# Fitting an antibody to the loops of ferredoxin

The surface of ferredoxin covered by this antibody Fv consisted mostly of loops, bordered by short stretches of helix and strand. It mixed hydrophobic side chains with charged ones and exposed backbone. All the structures and binding outcomes described here were computed by a model, and none was measured.

Ferredoxin target: MGDRWHVEVDRSVCIGSAQCVHHAPDGFRLDTGRQSHPADPETDANESILAAAESCPVEAIVITLLGSGEPVFPPEE

Starting Fv: VH: DVQLQESGPSLVKPSQTLSLTCSVTGDSIRRLGWSWIRKFPGNRLEYMGYVRRFGGNTYNPSLKSRISITRDTSKNQYYLDLNSVTTEDTATYYCANTHQGYWGQGTLVTVSA VL: DIVLTQSPATLSVTPGNSVSLSCRASQSIYETLHWYQQKSHESPRLLIKAADLLESGIPSRFSGSGSGTDFTLSINSVETEDFGMYFCQQFVKHQETFGGGTKLEIK

Antibody residues are marked HC for heavy chain or LC for light chain, and unmarked residues belong to ferredoxin. Numbering runs sequentially along each chain. Each step altered the incumbent, the best design up to that point.

## The heavy-chain loops around E59 and the light chain near Q19

Step 1 combined HC R52V and HC F54P in CDR-H2. The arginine had packed against target E59 and formed a salt bridge with it. The phenylalanine had rested on E59, F73 and P74, while its backbone hydrogen-bonded to E59.

The pair came out far behind in the prediction and was discarded. No reliable pose emerged, so any explanation rests on chemistry: valine cannot form a salt bridge, and proline lacks both an aromatic ring and a backbone NH. Either could have been costly.

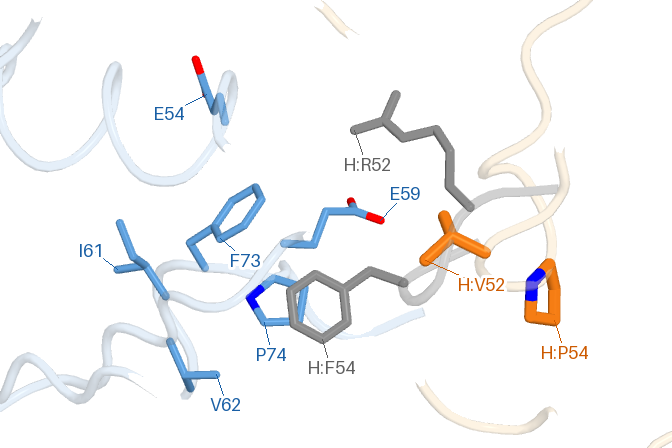
HC R52V and HC F54P are overlaid on the earlier design's pose near E59, F73 and P74, with old side chains gray, new ones orange and target residues blue. Each close-up shows one of several predicted models, with close polar atoms joined by dashes; the text goes by what most predictions agree on, which may be fewer bonds.

Step 2 made LC V92S in CDR-L3, where the valine had only grazed target Q19. The variant was predicted to bind better and became the incumbent. Serine found no lasting contact, but LC T32 now packed against Q19. The benefit may have been indirect, with a changed local fit letting the neighboring loop settle.

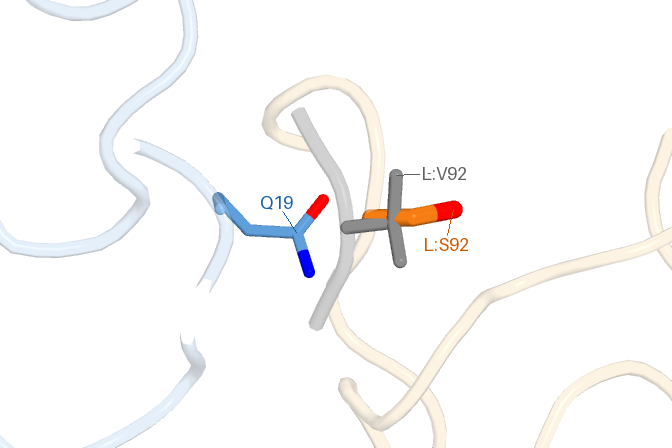
LC V92S is shown beside target Q19.

Step 3 paired HC F54Y, at the ring lying on E59, F73 and P74, with LC T32I, at the threonine touching Q19. By the score, the result was far inferior, and it was dropped. Both new residues kept their packing partners, although the hydrogen bond from the backbone of HC position 54 gave way to one involving the backbone of E59. That modest shift did not clearly explain so large a loss.

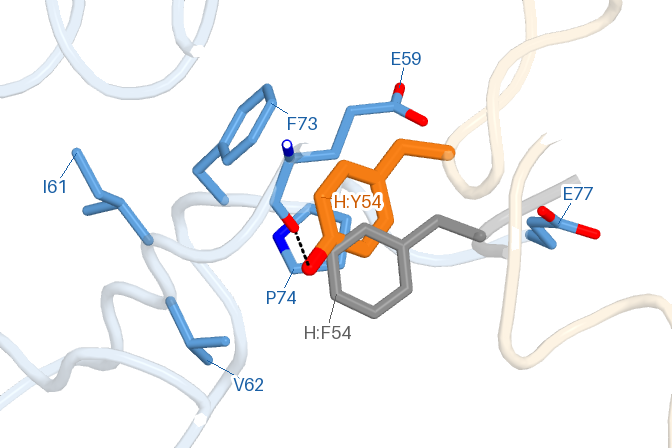
HC F54Y is shown with target E59, F73 and P74.

Step 4 introduced HC R31K in CDR-H1 and HC R53N in CDR-H2. In the incumbent, HC R31 merely brushed S12 and V13. HC R53 formed a salt bridge with D10, lay against V13 and E59, and hydrogen-bonded with E59 through both its own backbone and the target's.

These substitutions were predicted to destabilize the complex greatly and were not kept. Lysine picked up a salt bridge to D10, while asparagine retained only its backbone bond to E59. Since D10 still had a partner, the reduced contact around E59 was a plausible cause, though neither substitution was tested alone.

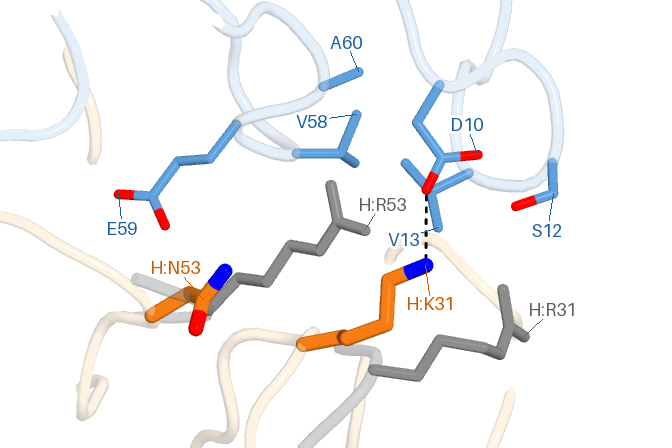
HC R31K and HC R53N appear with target D10, S12, V13 and E59.

Step 5 tested HC R52F alone, replacing the arginine that paired with the charge of E59. It was predicted to bind worse, so the arginine stayed. Phenylalanine still packed on E59, but without a salt bridge. Elsewhere, HC F54 lost F73 and LC F91 gained S17. Packing alone apparently could not replace charge pairing beside this carboxylate.

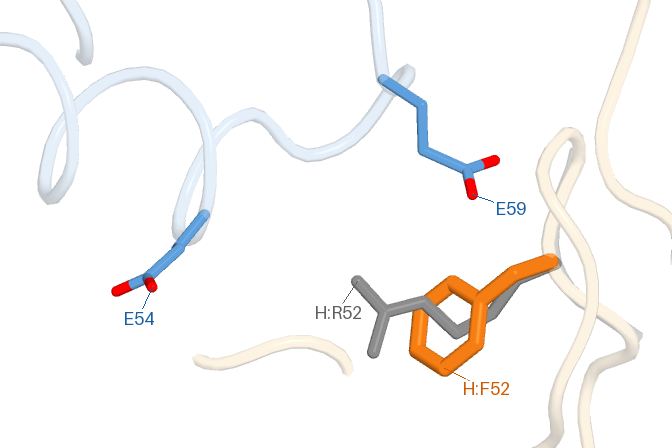
HC R52F is shown near target E54 and E59.

## The hydrophobic patch around I15 and its neighbors

Step 6 brought together HC Q100H in CDR-H3 and LC S92Y. The glutamine had hydrogen-bonded to the backbone of V13, and the serine had no regular partner. This design came out ahead in the prediction, and both substitutions were carried forward.

Histidine preserved the hydrogen bond and added packing against V13 and I15, while tyrosine just reached Q19. A compact, polar ring probably suited a spot where exposed backbone lay among hydrophobic side chains, but the gain belonged to the pair.

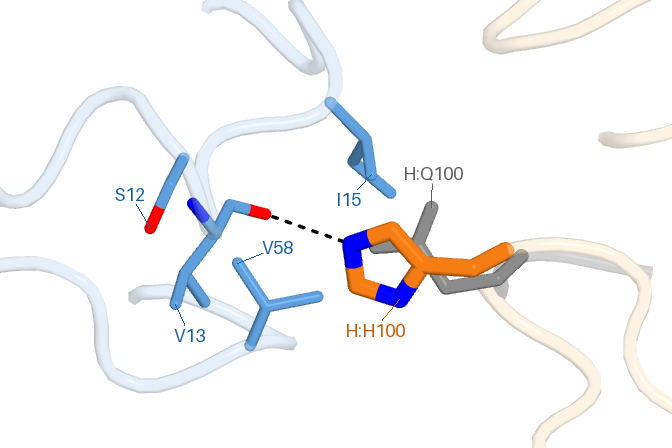
HC Q100H appears with target V13, I15 and V58.

Step 7 placed lysines in CDR-H2 through HC Y50K and HC R53K. The tyrosine had skimmed P57, and the arginine had engaged D10, V13 and E59. The prediction was essentially level, leaving the incumbent in place.

HC K50 also skimmed P57. HC K53 gave up D10 and V13 but kept the packing and hydrogen bonds at E59, and HC H99 gained contact with I15. Set beside the asparagine of step 4, this suggested that holding E59 mattered more than bridging to D10.

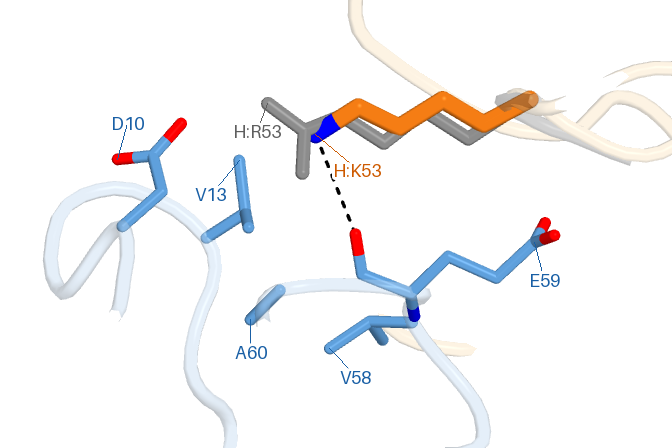
HC R53K is shown with target D10, V13 and E59.

Step 8 tried HC H99W and LC Y92W. The histidine, in CDR-H3, had packed against V58, and the tyrosine had lightly touched Q19. The variant was predicted to bind far worse and was set aside.

Yet HC W99 reached I15, P57 and V58, and LC W92 lay against Q19, H22 and H23, with a backbone hydrogen bond to Q19. Meanwhile, LC F91 traded P57 for S17. The added contacts did not account for the outcome, though the bulky rings may have disturbed the surrounding fit.

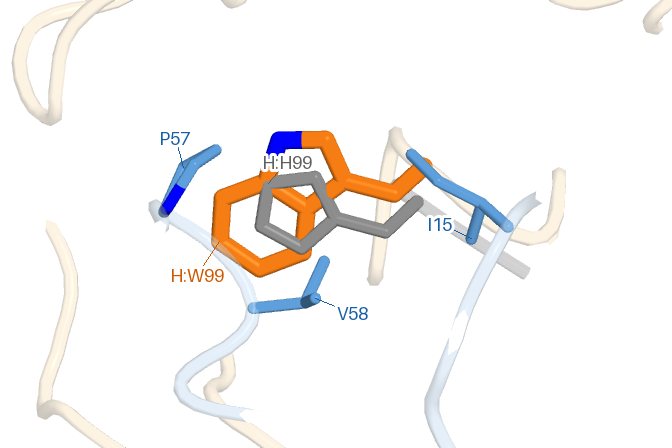
HC H99W appears beside target I15, P57 and V58.

Step 9 combined LC E31L in CDR-L1 with LC F91Y in CDR-L3. The glutamate had hydrogen-bonded to target H22, and the phenylalanine had rested on I15 and P57. Superior by the score, this variant became the incumbent.

Leucine made only glancing contact with S17, A18, Q19 and R34, and tyrosine kept the old ring's partners. In CDR-H3, HC H99 gained I15 and P57, and HC H100 gained V58. Closer packing there may have helped, as might removing a negative charge near an acidic protein. The two substitutions' contributions could not be separated.

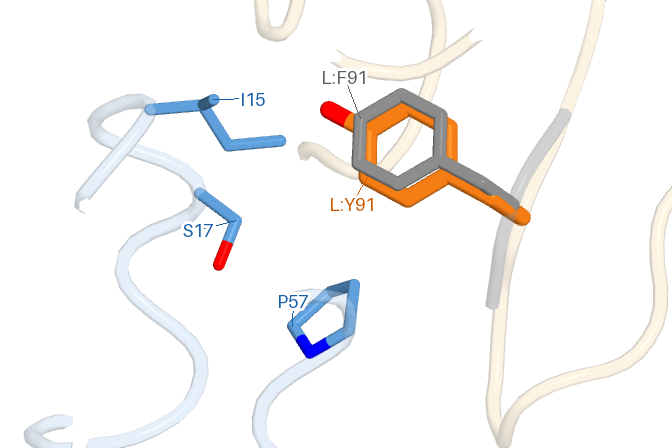
LC F91Y is shown with target I15, S17 and P57.

Step 10 made HC H100Y, at the histidine that bonded to the V13 backbone and packed against V13, I15 and V58. It fell far behind in the prediction, and histidine was retained. Tyrosine kept the hydrogen bond but lost V58, and a hydrogen bond between HC R31 and S12 also disappeared. The longer ring probably fitted this space poorly.

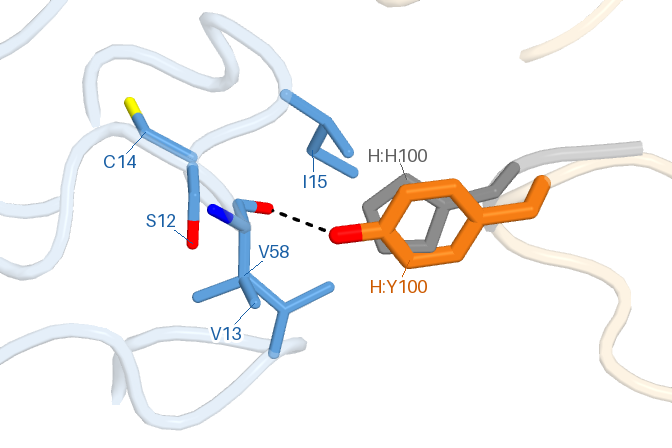
HC H100Y appears among target S12, V13, I15 and V58.

## The light-chain edge at H22 and R34

Step 11 tested LC Y30F in CDR-L1, where tyrosine both packed against target H22 and hydrogen-bonded to it. Predicted binding hardly changed, and the incumbent stayed. Phenylalanine kept the packing without the hydrogen bond, suggesting that the hydroxyl contributed little.

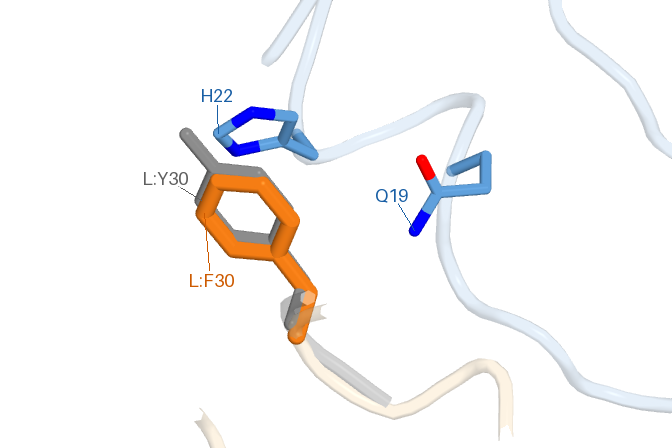
LC Y30F is shown beside target Q19 and H22.

Step 12 repeated LC Y30F, at the H22 contact, and added LC L53G in CDR-L2, where leucine had lain against G16 and R34. The combination was predicted to destabilize the complex and was rejected. Phenylalanine again packed on H22, but glycine scarcely reached R34. Because LC Y30F alone had been neutral, the missing leucine side chain was the likely cause, through lost packing or a looser loop.

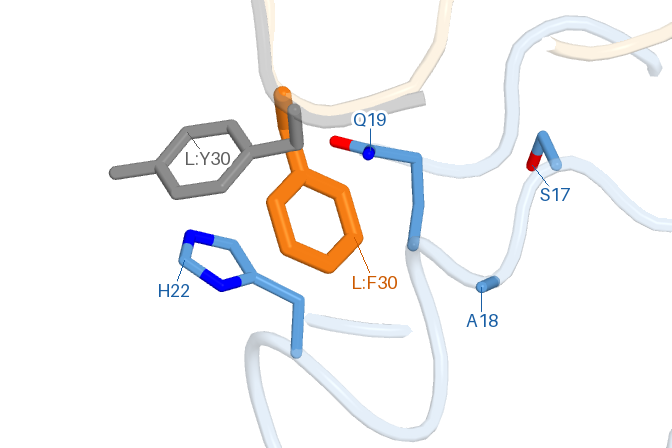
LC Y30F appears with target S17, A18, Q19 and H22.

Step 13 joined LC L31I with HC H100N. The leucine had brushed S17, A18, Q19 and R34, while the histidine had contacted V13, I15 and V58. This design was far inferior by the score and went no further.

Isoleucine packed against S17, but asparagine lost the bond to the V13 backbone and only grazed I15. It may have been too short for a site where glutamine, histidine and tyrosine had all made that bond, although isoleucine could have shared the blame.

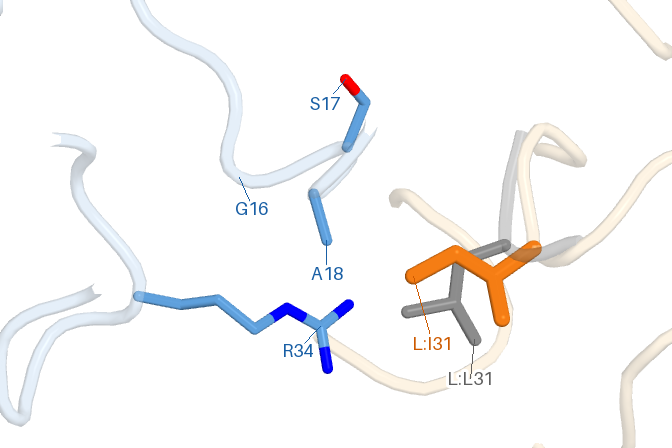
LC L31I is shown near target G16, S17, A18 and R34.

## The contacts flanking P57 and H22

Step 14 paired HC R52K, at the salt bridge to E59, with LC Y30L, at the ring that packed and hydrogen-bonded with H22. Much worse binding was predicted, and neither substitution was kept. Both new residues still packed on their partners, but the salt bridge and hydrogen bond were gone. Lysine's charge apparently could not replace arginine's reach and geometry, and losing the light-chain ring may have added to the cost.

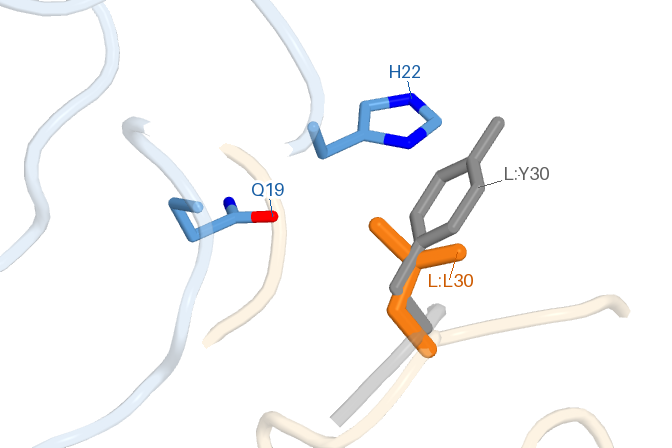
LC Y30L appears beside target Q19 and H22.

Step 15 combined HC L32P in CDR-H1 with the reversion LC Y91F. The leucine had rested on V13, and the tyrosine on I15 and P57. The pair came out far behind the incumbent in the prediction and was dropped.

Proline touched V13, V58 and E59, and phenylalanine touched I15, S17 and P57. However, HC R53 lost V13, HC H99 lost P57 and HC H100 lost I15. Proline may have reshaped its loop and displaced these neighbors, though the reversion could also have mattered.

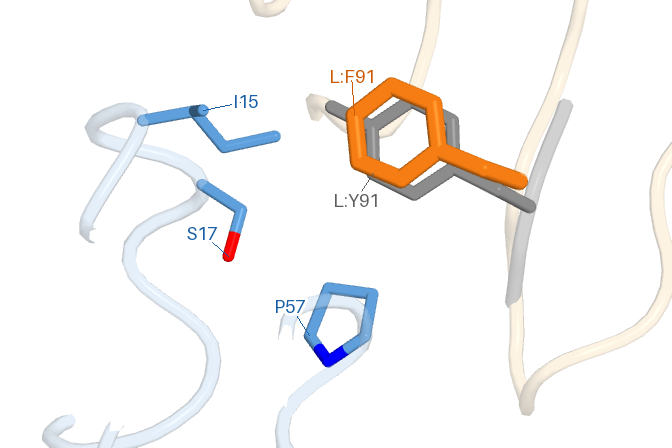
LC Y91F is shown with target I15, S17 and P57.

## The whole interface

The best design was the incumbent from step 9, which was predicted to bind far better than the start. It carried HC Q100H, LC E31L, LC F91Y and LC V92Y, the last reached by way of serine. In its confidently modelled interface, LC Y92 packed against Q19 alongside LC T32.

Final Fv: VH: DVQLQESGPSLVKPSQTLSLTCSVTGDSIRRLGWSWIRKFPGNRLEYMGYVRRFGGNTYNPSLKSRISITRDTSKNQYYLDLNSVTTEDTATYYCANTHHGYWGQGTLVTVSA VL: DIVLTQSPATLSVTPGNSVSLSCRASQSIYLTLHWYQQKSHESPRLLIKAADLLESGIPSRFSGSGSGTDFTLSINSVETEDFGMYFCQQYYKHQETFGGGTKLEIK

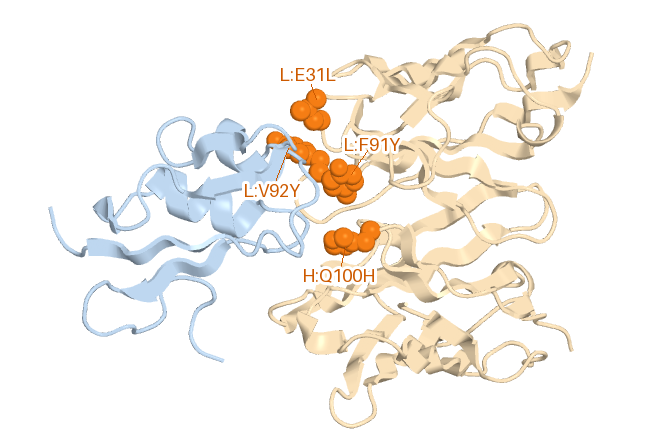
The whole final complex shows ferredoxin in pale blue and the antibody in pale orange, with side chains that differ from the start as orange spheres.

Around E59, the predictions favored arginine at HC 52 for the salt bridge, a long, basic side chain at HC 53, and phenylalanine at HC 54 against F73 and P74. Over V13, I15, P57 and V58, they favored compact histidines at HC 99 and HC 100, the latter bonding to target backbone, with leucine at HC 32 and tyrosine at LC 91. At the light-chain edge, they accepted either tyrosine or phenylalanine at LC 30 and favored leucine at LC 53. Leucine at LC 31 and tyrosine at LC 92 were also preferred, but like several of these choices, they were judged only in paired substitutions.

The predictions argued against giving up the E59 salt bridge, putting proline into the contacting heavy-chain loops, or enlarging the CDR-H3 rings, even when a bigger side chain touched more of the target.